Side-chain changes in a nanobody against a Fibrobacter OmpA family protein

An aspartate, third from the end of the chain, marked the site studied on the target, an OmpA family protein from Fibrobacter (possibly a single domain of it). Its carboxylate lay in a loop near a hydrophobic patch and a lysine-bearing helix. All structures and outcomes here were computed rather than measured, and real binding may differ.

Target sequence: MRVGRDFKGGLYSVVVTDSVITLRSNAFEQGSACLNPSVKKALKQIAPILAKKMKDFPNISVQFEGHTDAASVMGISTDVSKNCAVYDDNYSLSAGRAREARKALLNTVKGDKSISRRISVVGYGPDHLKNPHNPRADENRRVEIRLVARDAF

Starting nanobody sequence: QVQLVESGGGLVQAGGSLRLSCAASGFILRNSATHWYRQAPGKEREWVAAISRSGGYTHYADSVKGRFTISRDNAKNTVYLQMNSLKPEDTAVYYCNVKNMLSILETDDYWGQGTQVTVSS

Co-folded model of the target and the binder:
Amino acid sequence: MRVGRDFKGGLYSVVVTDSVITLRSNAFEQGSACLNPSVKKALKQIAPILAKKMKDFPNISVQFEGHTDAASVMGISTDVSKNCAVYDDNYSLSAGRAREARKALLNTVKGDKSISRRISVVGYGPDHLKNPHNPRADENRRVEIRLVARDAF
Amino acid sequence: QVQLVESGGGLVQAGGSLRLSCAASGFILRNSATHWYRQAPGKEREWVAAISRSGGYTHYADSVKGRFTISRDNAKNTVYLQMNSLKPEDTAVYYCNVKNMLSILETDDYWGQGTQVTVSS
């Protein structure tokens, strides 16, 4: 499933594969952790699908994994109302972006603690580049939403 | 394209043994629990045994407990059902099944074509 497109043409901002949903760099408003409205809408459509999977398989959890490229963060955010997160490096920025994605998804399943307790956030900063040969490439900046299973039935 | 292929069935005398295999292609069995089911003619398919992703947990139907052992070899992408002390009531087509737990968009189970086990008295 491909959901949403950037306004500069051709690239989908939300890509769903087998066990991973990827929010590409164009899923966020420039220079911030704020999600574009189309991505928020896509996450609201995906939320019931993930919720059903988690109800059917109690041993499944979901991890929102934030990633940056290797460039240093150019600025500090102290104003959540403008940048949707507080951050001063790539780790806090990537965690902030992952957390904003989790929040948008959870708006649809609000009040179901059995789901929300099994959805976690991590900010990896630049530690897991998608393209290590081009550490500053746009494809390194992403949030991955991953289904994770414990060893059970 | 996911395929599960069962093998190892056949005709065996009561009290005998058979070992069934379920080999997967296009799917890594370690990513999901694997189940064995069986279906005798004219009966509903019934659950037989299950093994967790790593093999750390196994479960058995009461009718086979102590006689059947489920195991896995993740390097060969294969799950086994060792059937000992076979009885005529074990006669059935045996199917392996994997639950599609880690796919976001797909909710269906995968099933093999089955392998016939016939236990003569």

Numbering was sequential along each chain, not by an antibody scheme. In the starting model, the binder's CDR2 loop met the target's tail, with Ser52, Arg53 and Ser54 hydrogen-bonded to target Asp151. CDR3 covered the hydrophobic patch and formed backbone hydrogen bonds to target Asp18 and Lys53. Each trial changed the binder and was compared with the baseline, the best design up to that point.

In trial 1, the Ile28→Thr, Tyr57→Phe, Ile104→Leu variant was predicted to bind worse, and it could not be placed reliably on the target. Ile28, in CDR1, had made no steady contact, while Tyr57 had rested against target Asp151 and Phe153. Ile104 had sat among target Val16, Val20, Ile21, Leu50 and Leu147, its backbone bonded to that of Asp18. The effects of these changes could not be separated.

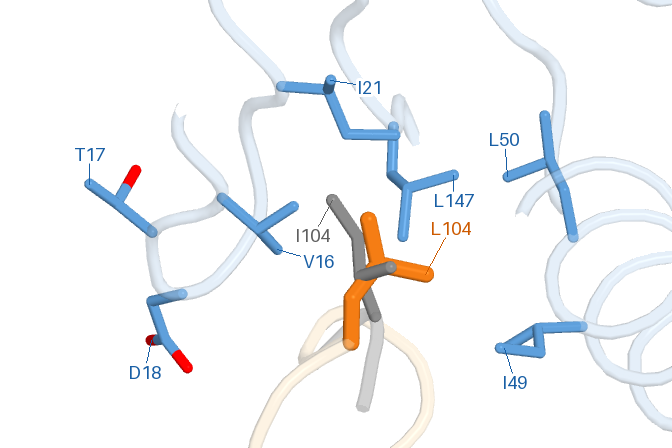
Ile104→Leu near target Val16, Ile21, Leu50 and Leu147, with the old side chain gray, the new one orange and target residues blue. Only one of the repeated predictions is pictured each time, with dashes for its possible hydrogen bonds; the text counts only contacts that most of the models share.

In trial 2, the Arg53→Ile, Ser54→Met, Ile104→Thr variant lost predicted affinity and had no dependable binding position. Arg53 had hydrogen-bonded to the backbone of target Ala149, and Ser54 to Asp151. Losing these polar side chains may have hurt, as may placing a hydroxyl in the hydrophobic patch.

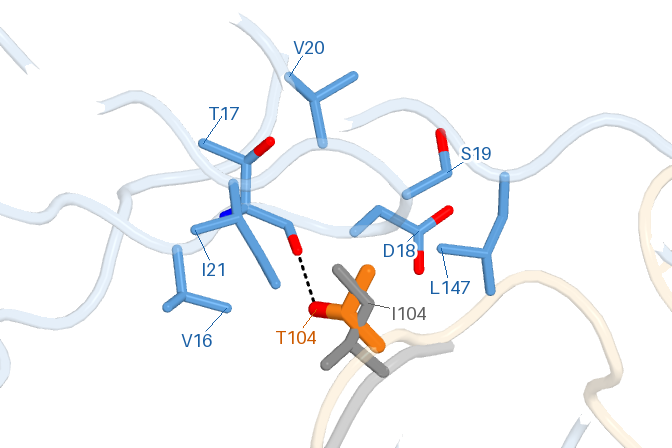
Ile104→Thr with target Val16, Asp18, Val20, Ile21 and Leu147.

In trial 3, Tyr57→His, Ile104→Leu and Leu105→Tyr pushed predicted binding downward, again without a settled complex. Leu105 had touched target Met1 and Val16, where tyrosine would be bulkier and more polar, and histidine offered a smaller ring to the target's tail. No single cause was isolated.

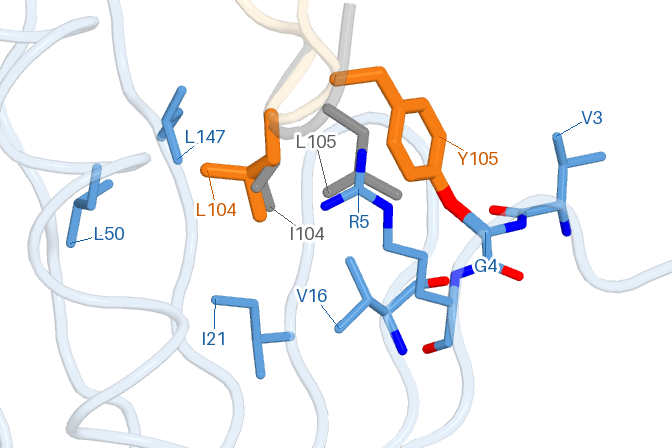
Ile104→Leu and Leu105→Tyr near target Val3, Val16, Ile21 and Leu50.

In trial 4, with Ser52→Leu alone, modelled recognition of the target was poorer, and the binder's placement was uncertain. Ser52 had hydrogen-bonded to target Asp151 and lain against Ala152. Leucine has no hydroxyl to offer a carboxylate and needs more room, either of which could explain the loss.

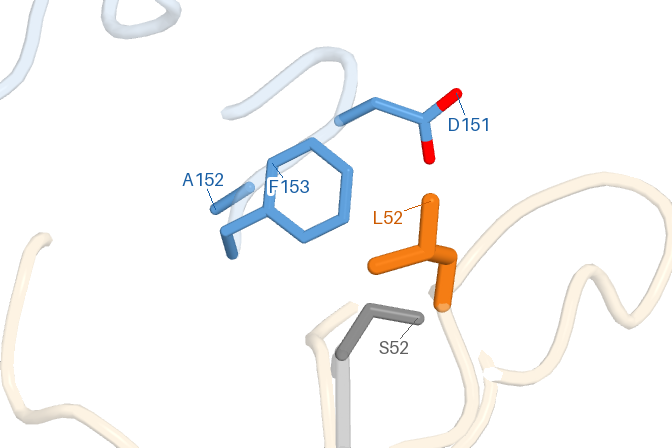
Ser52→Leu beside target Asp151, Ala152 and Phe153.

In trial 5, the Ser54→Tyr, Asn100→Gln, Ile104→Tyr variant was predicted to bind far better, and it became the baseline. Tyr54 gave up the serine's side-chain hydrogen bond to target Asp151 but kept the backbone bond and reached Phe153. Gln100 lost the backbone bond to target Lys53 and only grazed Phe57. Tyr104 retained the Asp18 backbone bond and the hydrophobic contacts, except that with Val16.

The binder also shifted on the target. Its Ala33 now met target Phe57, and its His35 hydrogen-bonded to the backbone of Asp56, while its Arg53 lost its hold on Ala149 and its bond to Asp151. The gain may have come from this new seating, and no one change could be credited.

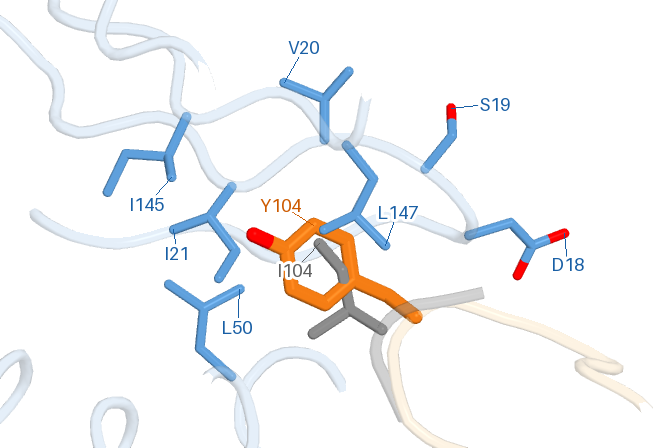
Ile104→Tyr among target Asp18, Val20, Ile21, Leu50 and Leu147.

In trial 6, the Tyr57→Gln variant lost much of its predicted affinity, and no reliable complex emerged. In the shifted baseline, Tyr57 had lain across target Pro58, Asn59, Arg150 and Asp151. A broad aromatic ring probably bridged these two loops in a way that a flexible amide could not.

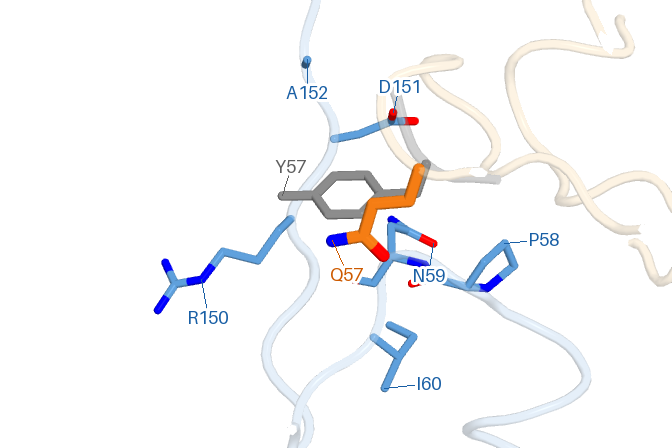
Tyr57→Gln laid onto the baseline pose, with target Pro58, Asn59, Arg150 and Asp151.

In trial 7, Ser52→Leu, now on the shifted baseline, pushed predicted binding sharply downward. Leucine kept the contact with target Asn59 and added Pro58, but the hydrogen bond to Asp151 disappeared. Binder Tyr54, Tyr57 and Ser103 lost contact with target Phe153, Arg150 and Asp18, respectively. A new salt bridge from binder Lys99 to target Asp56 and a backbone bond from Tyr104 to target Lys53 did not compensate. Together with trial 4, this suggested that a small hydrogen-bond donor suited position 52.

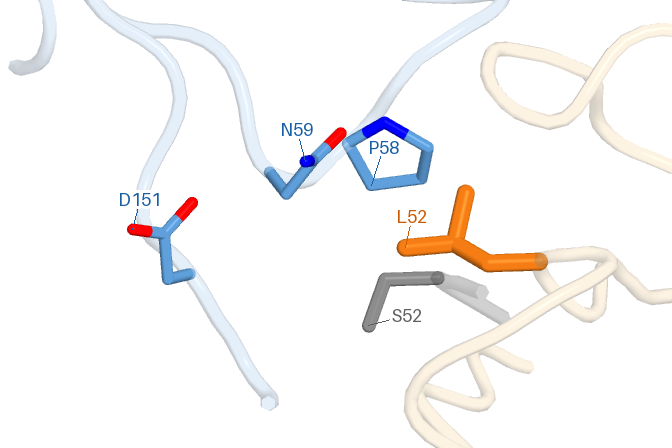
Ser52→Leu with target Pro58, Asn59 and Asp151.

In trial 8, with Glu106→Gln, modelled recognition of the target was about the same, and the baseline was kept. Glu106 had bonded to target Lys53 through its backbone. Glutamine only brushed that lysine, but binder Tyr104 gained a backbone bond to it. The negative charge therefore appeared dispensable.

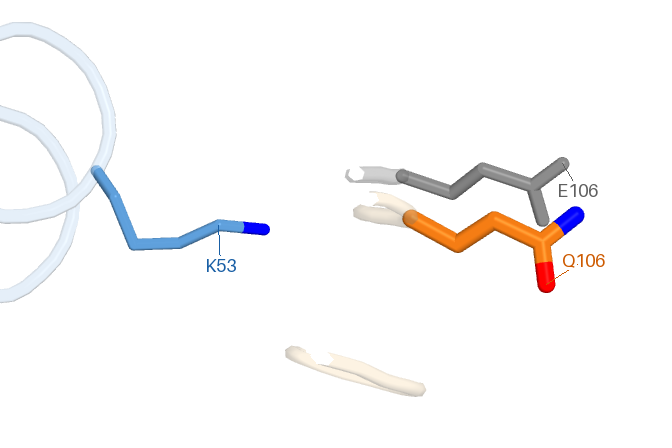
Glu106→Gln beside target Lys53.

In trial 9, the Arg53→Lys, Tyr54→Gly, Ser103→Gly variant was predicted to bind far worse and could not be positioned with confidence. Arg53 had made only marginal contact, but Tyr54 had covered target Asp151 and Phe153, and Ser103 had touched Asp18 and bonded through its backbone to target Lys53. The glycines removed contact surface and may have loosened both binder loops.

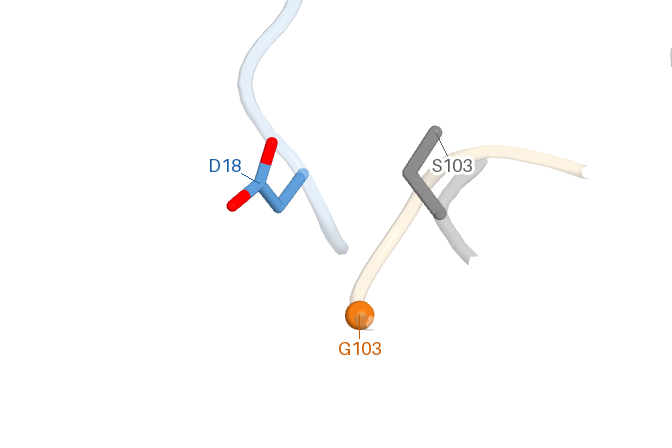
Ser103→Gly laid onto the baseline pose, next to target Asp18.

In trial 10, the Tyr54→Gln, Ser103→Phe, Tyr104→Trp variant suffered a large loss of predicted affinity, with no trustworthy placement. It removed the ring beside target Phe153 and enlarged adjacent CDR3 residues facing target Asp18 through Ile21. Crowding there was plausible, although the change at position 54 could also have been responsible.

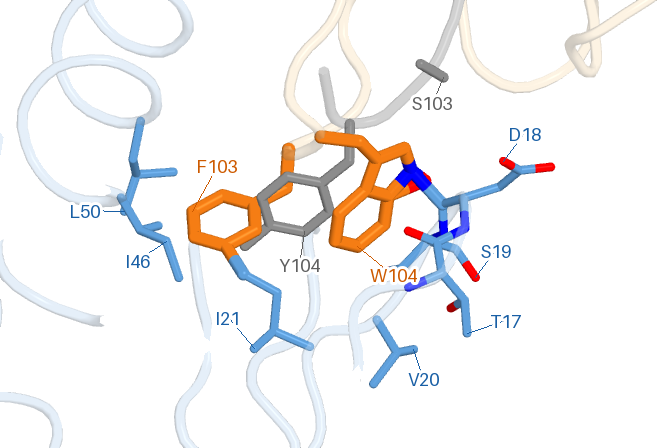
Tyr104→Trp and Ser103→Phe near target Asp18, Val20, Ile21 and Leu50.

In trial 11, Met101→Val pushed predicted binding steeply downward and left the complex undefined. Met101 had reached among target Lys53, Phe57 and Ile60. Valine is also hydrophobic, but it is short and branches close to the backbone, so the site probably required methionine's length and flexibility.

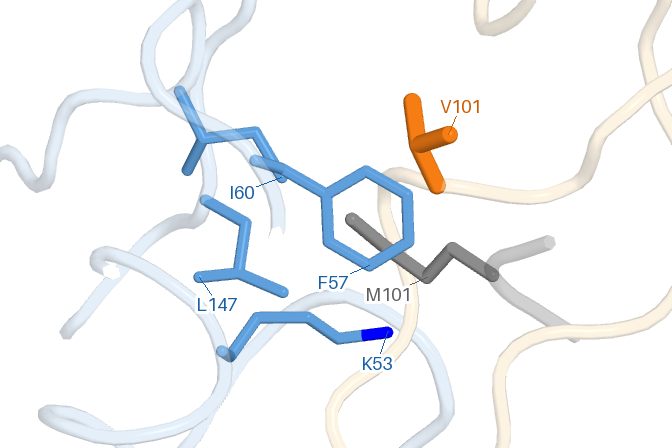
Met101→Val with target Lys53, Phe57, Ile60 and Leu147.

In trial 12, with Ala33→Gly, Ala50→Pro and Tyr57→Leu, modelled recognition of the target was much poorer. Ala33 had rested on target Phe57 and Ala50 on Pro58, and their replacements made only glancing contacts. Leu57 merely skimmed Pro58, abandoning target Asn59, Arg150 and Asp151. Binder Tyr104 gained a backbone bond to target Lys53, but the fit had thinned at every changed position. The result agreed with a need for the ring at 57 without isolating it.

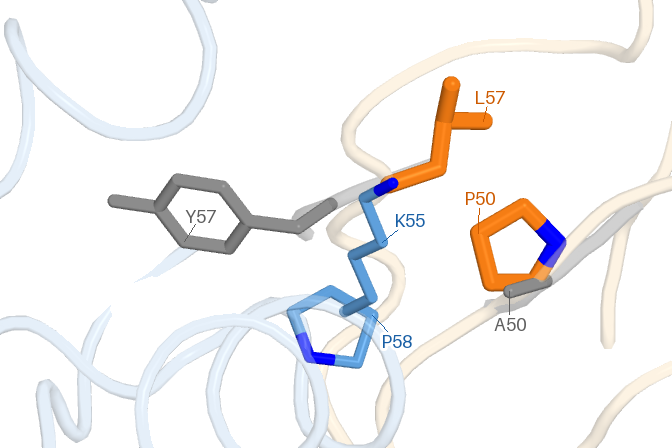
Tyr57→Leu and Ala50→Pro near target Lys55 and Pro58, with the old binder laid onto the new pose.

In trial 13, the Gly55→Ser variant was predicted to bind far worse. Both residues made only faint contact with target Asp151. Binder Tyr57 lost its contact with target Pro58, while the Lys99 salt bridge and Tyr104 backbone bond of trial 7 reappeared. These contacts did not explain so large a loss, though glycine may have permitted a CDR2 turn that serine strained.

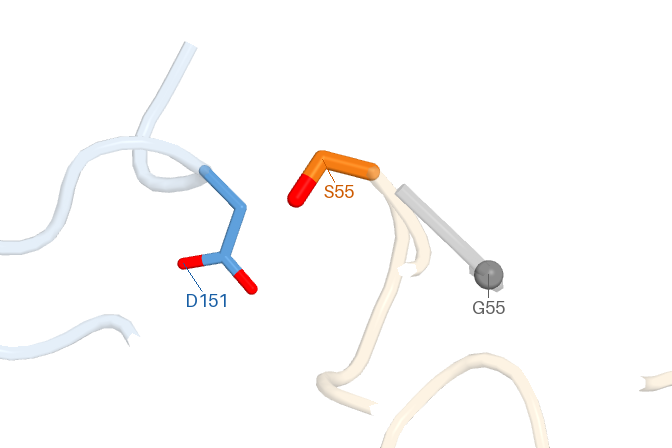
Gly55→Ser beside target Asp151, with the old binder laid onto the new pose.

In trial 14, the Glu106→Asp variant lost a great deal of predicted affinity, and its position on the target was unresolved. Aspartate kept the charge but shortened the residue whose backbone had bonded to target Lys53. Since glutamine had been tolerated, side-chain length or its effect on loop shape seemed more important than charge.

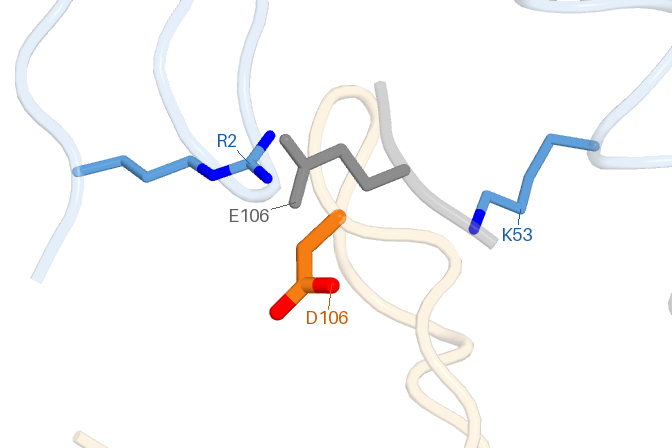
Glu106→Asp with target Arg2 and Lys53.

In trial 15, Tyr104→Leu pushed predicted binding upward, and the variant became the baseline. Leucine kept the backbone bond to target Asp18 and the contacts with Ser19, Val20 and Ile21, but no longer reached Leu50 or Leu147. The contacts did not account for the gain, although a compact nonpolar side chain may have settled more easily. Leu104 had also appeared in trials 1 and 3, but with other changes and before the shift, so those losses did not establish that leucine was harmful.

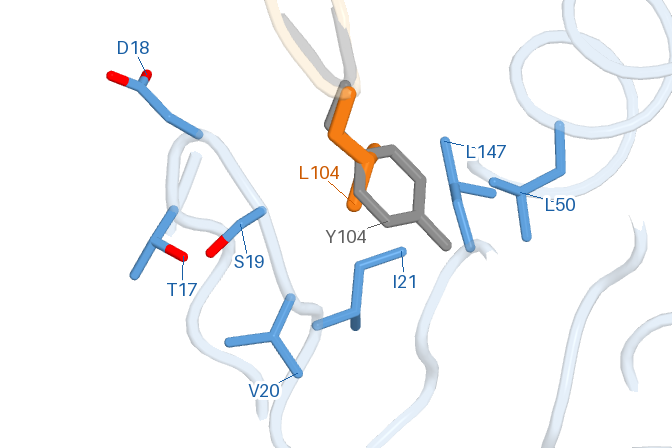
Tyr104→Leu among target Asp18, Ser19, Val20, Ile21, Leu50 and Leu147.

In trial 16, with Asn31→Gly, Tyr57→His and Met101→Arg, modelled recognition of the target was far poorer, and no credible placement was found. Asn31 had been peripheral, just grazing target Phe57 and Ala149. Histidine shrank the ring spanning target Pro58 to Arg150, and arginine put a positive charge where methionine had met target Lys53, Phe57, Ile60 and Leu147. Either was a plausible cause.

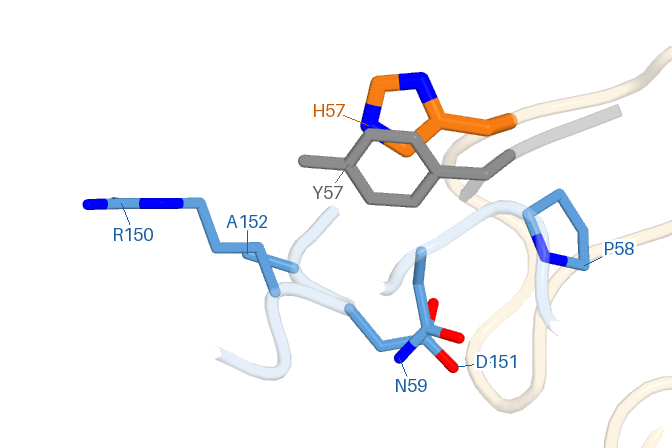
Tyr57→His laid onto the baseline pose, with target Pro58, Asn59, Arg150 and Asp151.

The best design overall came from trial 15 and differed from the start by Ser54→Tyr, Asn100→Gln and Ile104→Leu. Its interface was modelled with confidence, and it was predicted to bind far better than the starting nanobody.

Final nanobody sequence: QVQLVESGGGLVQAGGSLRLSCAASGFILRNSATHWYRQAPGKEREWVAAISRYGGYTHYADSVKGRFTISRDNAKNTVYLQMNSLKPEDTAVYYCNVKQMLSLLETDDYWGQGTQVTVSS

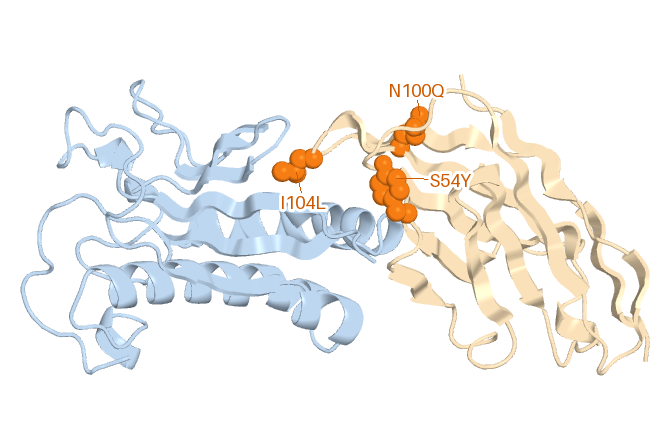
The final complex, with the target pale blue, the binder pale orange and side chains differing from the start as orange spheres.

The predictions favored a binder that held both the target's tail and its hydrophobic patch. In CDR2, this meant a small hydroxyl at 52 for target Asp151, glycine at 55, and tyrosine at 57 across target Pro58, Asn59 and Arg150. Tyr54 also lay against Asp151, though its benefit was never isolated. In CDR3, they favored a long, flexible nonpolar residue at 101 against target Phe57 and Ile60, leucine over tyrosine at 104 with its backbone paired to target Asp18, and glutamate or glutamine at 106 near target Lys53. They argued against leucine at 52, serine at 55, glutamine in place of the ring at 57, and shorter side chains at 101 or 106.